The target is a putative bacterial toxin-antitoxin system toxin component of the PIN family: MPRVVLDVNVLVSSLINPQGSTGQIQGAWRRDEISVITSNAIINKTEDVLRRPHIFALFPSTRAEARIQGLLALLRNQTILTPHALNLMVIEDDPEDDTIIIAAVEGNADCIVSGDRHLKNLKSYRGIPILSPAEFLAQYKIESPNIHDS

The starting design is a 70-residue minibinder: MLTREEVIEELKKLAEKKKEAVKGLPEEVNNEEFIKFIEELFLSMMYSVAEENGFDKYEVVKEVIEYFNQ

Modelled complex:
């Protein structure tokens, strides 16, 4: 079972586009097929984004609250929590990327799942590869119950 | 799978949704970071729609972005 850190935009995208790669990753997480490593820094940032009033414009109003609460429950109850105690400056004063990398190092992650921008710039840190959502699903053969072909 | 025209229409819908999500936000430092996050999120979703339907994501997304930039 892979130990993975999910960056903030992967977490949020899984709610907005549940049928895409990030939604499939959340499905695997719910089925206990991956071990998600996180920290309070990642959880707090994710919650801050999700509590902004304009985020609700991205959902059908009847489902937004349930999806948000479901993700927050996963983050609080179904993760390996790391202390965010390391003081690393990895990517030229990019605190958001440093937060993700710190969790991966502290949690002995097998990989980081992040957007394409992070892949182009770094690709790996201390032997921990940084994968796109699609690359992660393919590499770990995550079962996809609903592919866009019907 | 969607046709190219149908993909372009879906991308235009996403671009409109992005505009509505950031419309009227007060001028504050935190709003600049949120706007940047929203723009990156929507770009990722547009790439996904194009790629899932077998199109060159950079080509079709560029076309839609240029449409909205006049």
């Amino acid at each position: 079972m892979p130990r993975v850190v999910l960056d903030v935009n992967v977490l949020v995208s899984s709610l907005i586009n549940p049928q895409g790669s990030t939604g499939q990753i959340q499905g695997a997480w719910r089925r206990d097929e991956i071990s998600v490593i996180t920290s309070n820094a990642i959880i707090n940032k994710t919650e801050d984004v999700l509590r902004r009033p304009h985020i609700f414009a991205l959902f059908p109003s009847t489902r937004a609250e349930a999806r948000i609460q479901g993700l927050l429950a996963l983050l609080r109850n179904q993760t390996i929590l790391t202390p965010h105690a390391l003081n690393l400056m990895v990517i030229e004063d990019d605190p958001e990327d440093d937060t993700i990398i710190i969790a991966a190092v502290e949690g002995n992650a097998d990989c980081i799942v992040s957007g394409d921008r992070h892949l182009k710039n770094l690709k790996s840190y201390r032997g921990i590869p940084i994968l796109s959502p699609a690359e992660f699903l393919a590499q770990y053969k995550i079962e996809s119950p609903n592919i866009h072909d019907s | 799978m969607l046709t190219r025209e149908e993909v372009i229409e879906e991308l235009k819908k996403l671009a409109e949704k992005k505009k509505e999500a950031v419309k009227g936000l007060p001028e504050e430092v935190n709003n600049e970071e949120f706007i940047k996050f929203i723009e990156e999120l929507f770009l990722s979703m547009m790439y996904s729609v194009a790629e899932e339907n077998g199109f060159d994501k950079y080509e079709v997304v560029k076309e839609v972005i240029e449409y909205f930039n006049q």

The site is largely helical. It includes a hydrophobic stretch of the target (Val8, Val12, Ile16, Val49, Ile55 and Leu58), bordered by Arg52 and His54, and a charged region around Asp94, Asp97, Asp116 and Arg117. The binder meets it mainly with its second helix, helped by the first helix and the connecting loop.

Every structure and every effect on binding described here is a computational prediction, with nothing measured. Each trial makes substitutions in the reference, the best design so far, and is compared with it.

Trial 1 combines N30W, F34D and I38L. The binder's Asn30 makes a backbone hydrogen bond to the target's Arg52, Phe34 rests on that arginine, and Ile38 grazes the target's Ile55 and Leu58. Predicted binding is unchanged, and the reference stays. In a shifted pose, Trp30 packs and hydrogen-bonds with the target's His54, Asp34 forms a salt bridge with Arg52, and Leu38 remains peripheral. The binder loses its Asn31 hydrogen bond to Arg52 and its Phe37 contact with Val12, so gains and losses may cancel.

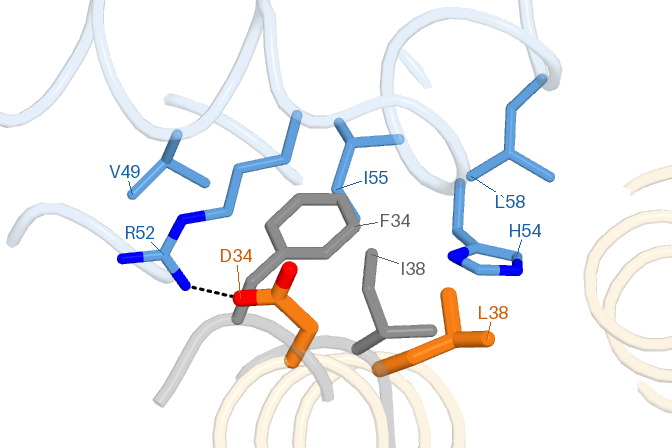
F34D and I38L near the target's Arg52, His54, Ile55 and Leu58, with old side chains in gray, new ones in orange and target residues in blue. Dashes in these pictures mark polar contacts in a single prediction; a bond that most other predictions lack is treated as absent in the text.

Trial 2 pairs E40N with F42Y. The binder's Glu40 forms a salt bridge with the target's Arg117, and Phe42 lies against the target's Leu58. The variant is predicted to bind worse and has no reliable pose. Removing a charge or adding a hydroxyl to a hydrophobic contact could be responsible, but the two cannot be separated.

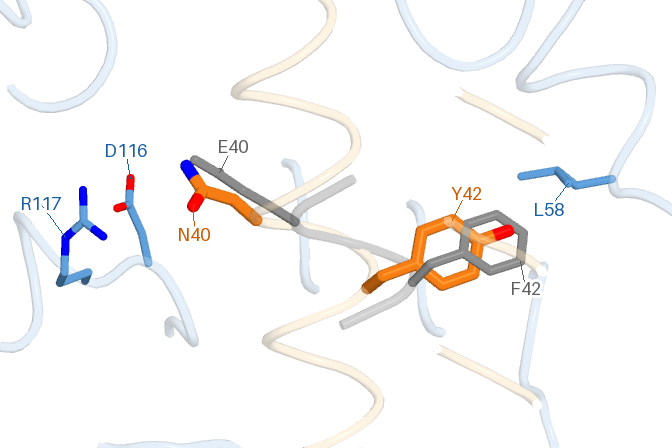
E40N and F42Y with the target's Leu58, Asp116 and Arg117.

Trial 3 is F34I, replacing the ring that rests on the target's Arg52. Predicted binding is reduced, and the binder cannot be placed with confidence. In this setting, a β-branched side chain may be a poor stand-in for a flat ring against arginine.

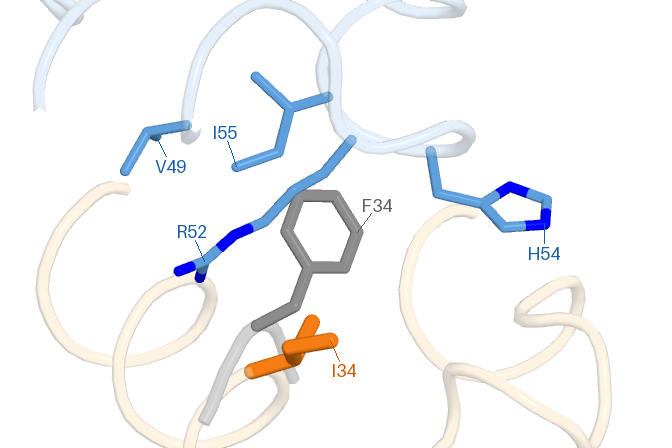
F34I beside the target's Val49, Arg52, His54 and Ile55.

Trial 4 introduces E20P in the first helix, where Glu20 only brushes the target's His54. This design is predicted to bind worse, with no dependable pose. There is little contact to lose, so the likelier cause is proline disturbing the helix, since it cannot donate a backbone hydrogen bond.

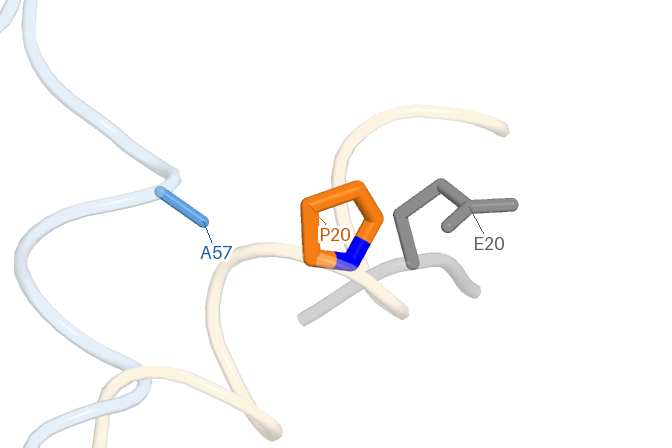
E20P, laid onto the earlier design's pose, with the target's Ala57.

Trial 5 returns to the ring on the target's Arg52 with F34M. Predicted binding is reduced, and the pose is uncertain. Methionine is unbranched, so branching alone cannot explain both losses here, and hydrophobicity by itself seems insufficient in this reference.

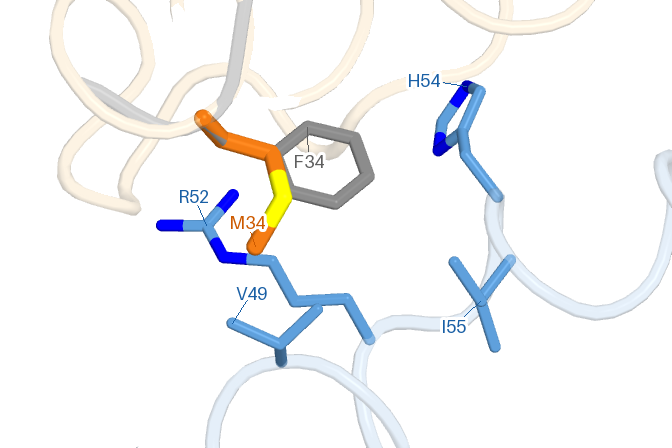
F34M, laid onto the earlier design's pose, near the target's Val49, Arg52, His54 and Ile55.

Trial 6 is E40K, reversing the charge that pairs with the target's Arg117. The variant is predicted to bind better and becomes the reference. Lys40 forms salt bridges with the target's Asp94 and Asp116, suggesting that this position is better used to engage the acidic cluster than the arginine. Elsewhere, the binder's Glu51 now lies near the like-charged Glu135 of the target.

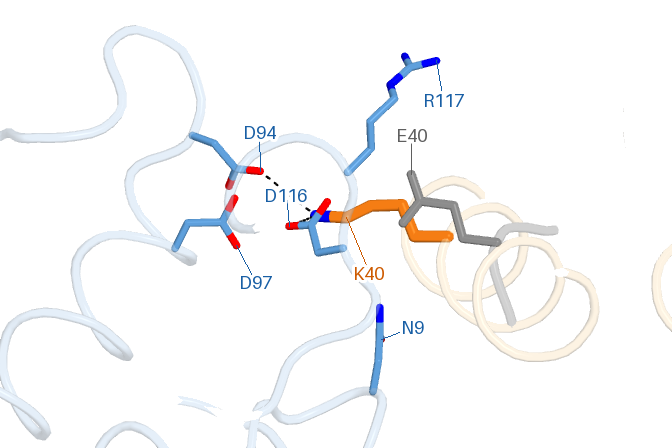
E40K among the target's Asn9, Asp94, Asp97, Asp116 and Arg117.

Trial 7 makes F42H and Y47L. The binder's Phe42 contacts the target's Leu58, while Tyr47 just reaches the target's Gly115. Predicted binding is greatly reduced, and no convincing pose emerges. Polar histidine may suit a leucine neighbor poorly, though the substitution at position 47 could contribute too.

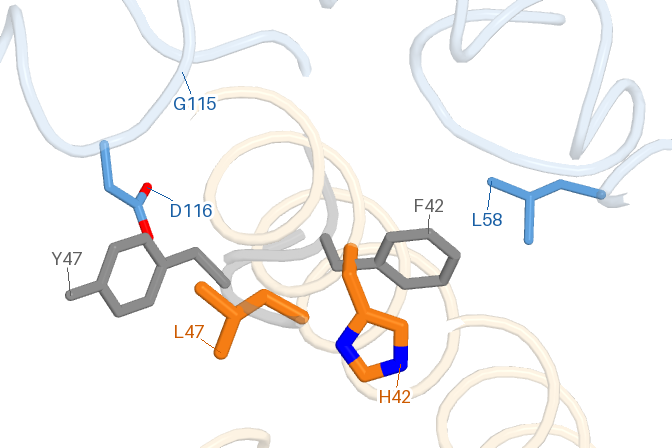
F42H and Y47L with the target's Leu58, Gly115 and Asp116.

Trial 8 couples F37G with S48K. The binder's Phe37 nestles against the target's Val8, Asn9, Val12 and Val49, and Ser48 skims the target's Pro133. The pair is predicted to bind much worse, without a trustworthy pose. Glycine removes a well-packed ring and tends to loosen a helix, making it the natural suspect, but the lysine is not tested separately.

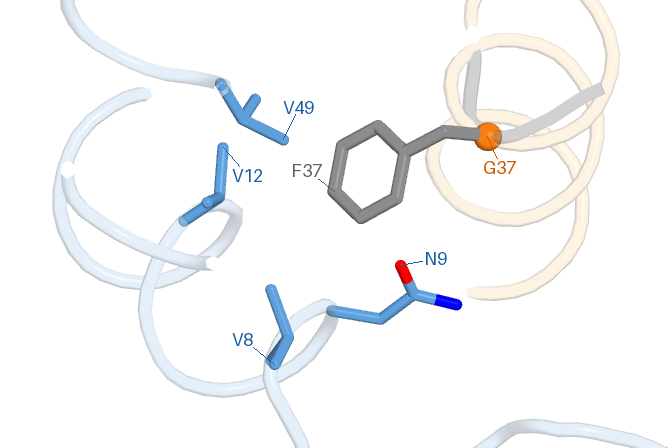
F37G, laid onto the earlier design's pose, with the target's Val8, Asn9, Val12 and Val49.

Trial 9 brings together F42M and E51Y. The binder's Phe42 sits on the target's Leu58, and Glu51 hydrogen-bonds to the target's Ser132, touches Ala134 and lies near Glu135. Predicted binding is sharply reduced, and the placement is unreliable. Any relief of charge repulsion is apparently outweighed, perhaps by losing the glutamate's hydrogen bond or the phenylalanine's packing.

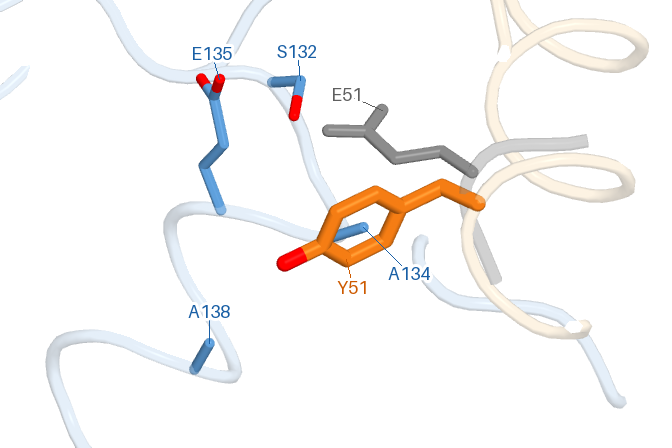
E51Y near the target's Ser132, Ala134, Glu135 and Ala138.

Trial 10 is M45W, at a methionine that lies against the target's Ser13 and Ile16. It is predicted to bind much worse, and the model settles on no clear pose. A rigid, bulky indole probably fits poorly where the flexible methionine can follow the surface.

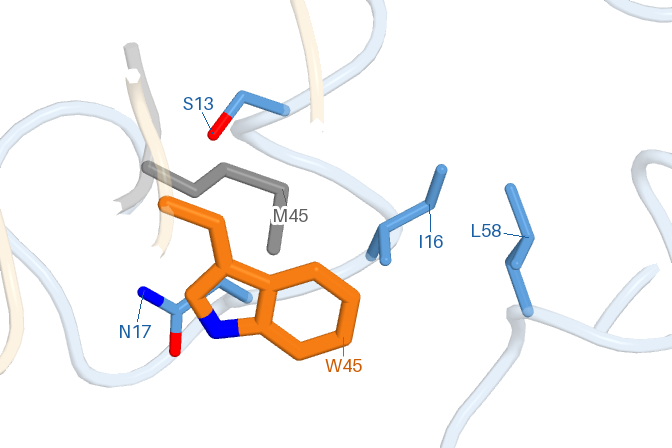
M45W with the target's Ser13, Ile16, Asn17 and Leu58.

Trial 11 tests F34L, with the binder's Phe34 now touching both Arg52 and His54 of the target. Predicted binding is greatly reduced, and the pose is in doubt. As with isoleucine and methionine, simply exchanging the ring for an aliphatic side chain seems not to preserve the fit in the designs tried so far.

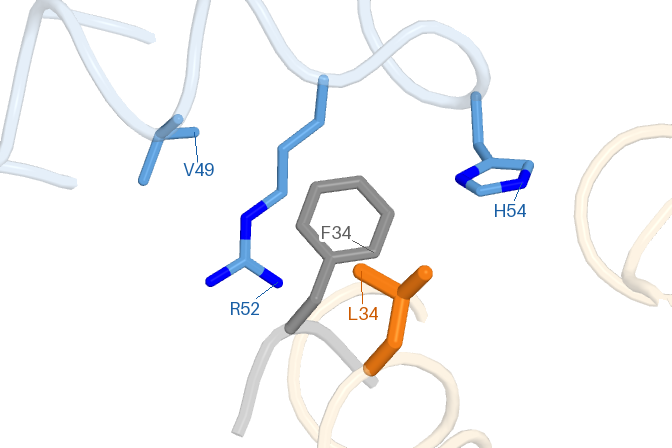
F34L beside the target's Val49, Arg52 and His54.

Trial 12 combines K23T, L25H and F42L. The binder's Lys23 grazes the target's His54, Leu25 packs against it, and Phe42 rests on the target's Leu58. Predicted binding is essentially unchanged, so the reference is retained. Thr23 has no lasting contact, His25 keeps the packing on His54, and Leu42 moves to the target's Phe59, as do the binder's Leu14 and Lys17. Lys17 also hydrogen-bonds to the backbone of Leu58. Position 42 can therefore do without a ring, possibly because neighboring contacts compensate.

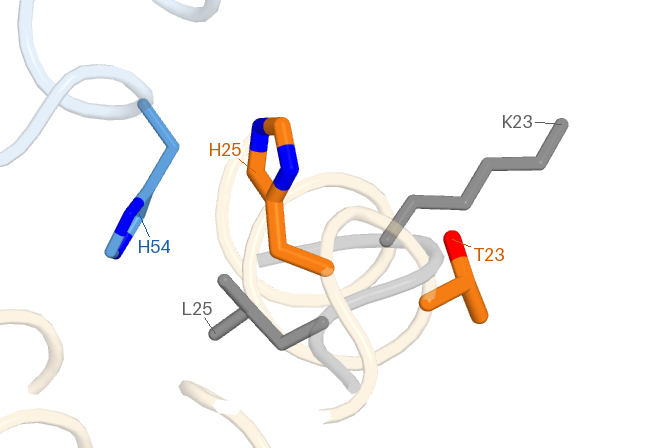
L25H and K23T next to the target's His54.

Trial 13 makes K57Y in the third helix, where Lys57 has only a glancing contact with the target's Ser132. Predicted binding stays about the same, and the substitution is not kept. Tyr57 finds no steady partner, consistent with a position at the fringe of the interface.

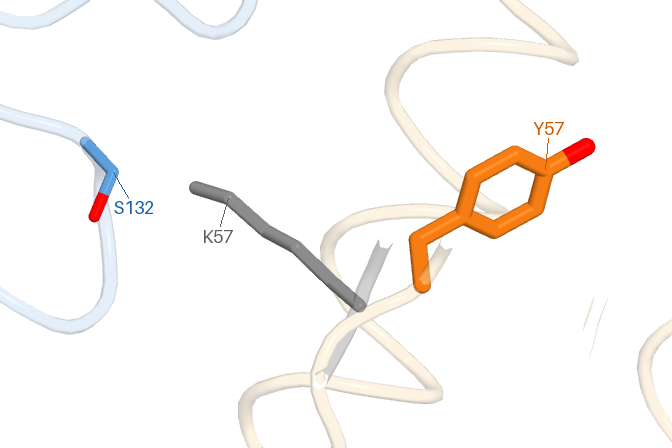
K57Y with the target's Ser132.

Trial 14 pairs L41A with E52K. The binder's Leu41 packs against the target's Asn9, Val12 and Ser13, while Glu52 lies on the target's Gly20 and Ser21 and hydrogen-bonds to the serine's backbone and side chain. The variant is predicted to bind much worse and yields no credible pose. Alanine would leave a gap and lysine cannot accept hydrogen bonds as a carboxylate does, so either could account for the loss.

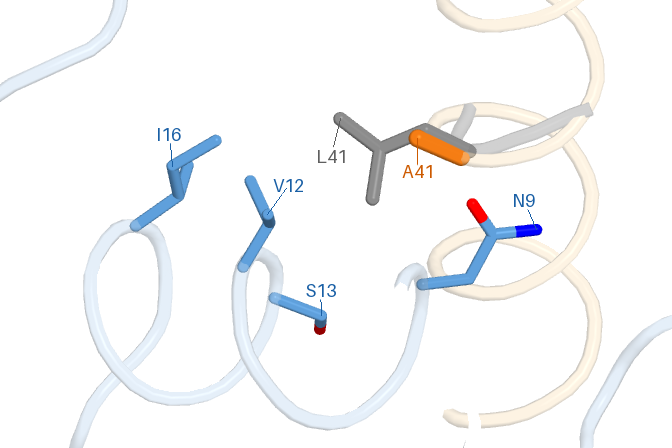
L41A, laid onto the earlier design's pose, with the target's Asn9, Val12, Ser13 and Ile16.

Trial 15 is S48D, at the serine that skims the target's Pro133. Predicted binding is improved, and this becomes the reference. Asp48 now packs against the proline. The larger side chain may close a small gap, but the contacts reveal no role for its charge.

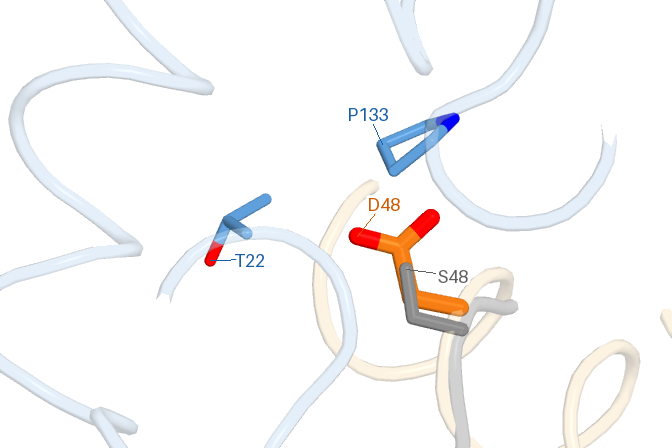
S48D near the target's Thr22 and Pro133.

Trial 16 joins N30G and Y47D. The binder's Asn30 makes its backbone hydrogen bond to the target's Arg52, and Tyr47 lightly touches the target's Gly115. The design is predicted to bind much better and takes over as the reference. Gly30 keeps only a faint contact with Arg52, while Asp47 forms a salt bridge with the target's Arg117, on which the binder's Leu43 now packs. The binder's Glu51 gives up its contact with Ala134 and pairs with the target's Lys120, although the binder's Lys57 also comes near that positive charge. Giving Arg117 the acidic partner it lost with E40K is a plausible explanation, but glycine's effect on the loop cannot be separated from it.

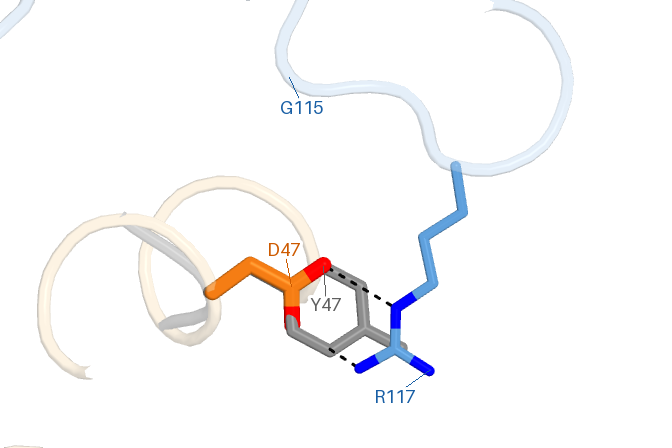
Y47D with the target's Gly115 and Arg117.

Trial 17 combines A15Y, A21T and F34L. The binder's Ala15 has no steady contact, Ala21 rests on the target's Leu58, and Phe34 touches the target's Arg52, His54 and Ile55. Predicted binding is improved, and all three substitutions enter the reference. Tyr15 has no stable target contact, Thr21 only brushes His54 and Leu58, and Leu34 packs on Arg52 and Ile55. The binder's Gly24 gains a backbone hydrogen bond to His54 and Phe37 reaches Ile55, while the Glu51 salt bridge is lost. Since F34L alone greatly reduces predicted binding in trial 11, its effect appears to depend on the accompanying substitutions or on those adopted in between.

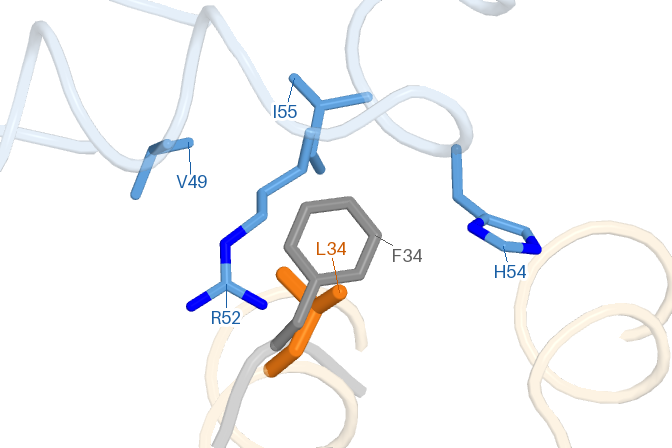
F34L among the target's Val49, Arg52, His54 and Ile55.

Trial 18 makes P26E, N31D and M45W. The binder's Pro26 and Asn31 have no persistent target contacts, and Met45 lies on the target's Ser13 and Ile16. The variant is predicted to bind worse and is set aside. Glu26 and Asp31 find no partners, and Trp45 keeps Ile16 but trades Ser13 for Asn17. The binder's Ser44 gains a hydrogen bond to the backbone of the target's Gly115 and the Glu51 salt bridge returns, but the Gly24 hydrogen bond disappears. Tryptophan may again be an awkward fit, though the other substitutions could share the cost.

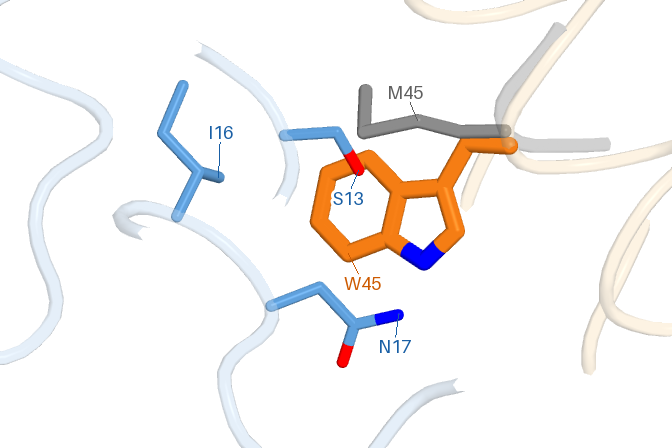
M45W beside the target's Ser13, Ile16 and Asn17.

The best design overall comes from trial 17 and carries A15Y, A21T, N30G, F34L, E40K, Y47D and S48D. It is predicted to bind much better than the start, with a confidently modelled interface.

Its sequence is: MLTREEVIEELKKLYEKKKETVKGLPEEVGNEELIKFIEKLFLSMMDDVAEENGFDKYEVVKEVIEYFNQ

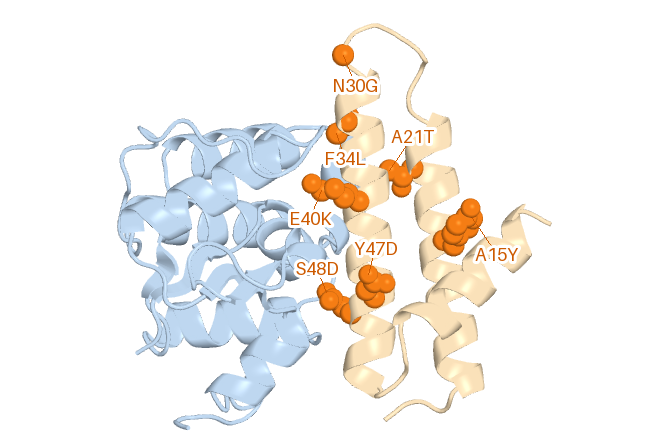
The final complex, with the target in pale blue, the binder in pale orange and side chains that differ from the start as orange spheres.

For this target, the predictions favor a helix with a hydrophobic center and well-placed polar groups alongside. The binder's Phe37 and Leu41 cover the target surface around Asn9 and Val12, flexible Met45 lies on Ser13 and Ile16, and a hydrophobic residue at position 42 meets Leu58 or Phe59. Position 34 packs toward Arg52, with the suitable side chain depending on its surroundings, while the binder's Gly24 and Leu25 engage His54.

Among the polar contacts, the predictions favor lysine at binder position 40, which in the final model pairs with the target's Asp94 and Asp97 and packs on Asp116. They also favor aspartate at 48 against Pro133 and, in a design that also carries Gly30, aspartate at 47 opposite Arg117. The binder's Glu51 and Glu52 supply hydrogen bonds to the target's Ser132 and Ser21. The predictions argue against proline at 20, tryptophan at 45 and lone aliphatic replacements of Phe34 in the early designs. Less certainly, because these substitutions never appear alone, they discourage shrinking Phe37 or Leu41, putting polar rings at 42, and replacing Glu51 or Glu52.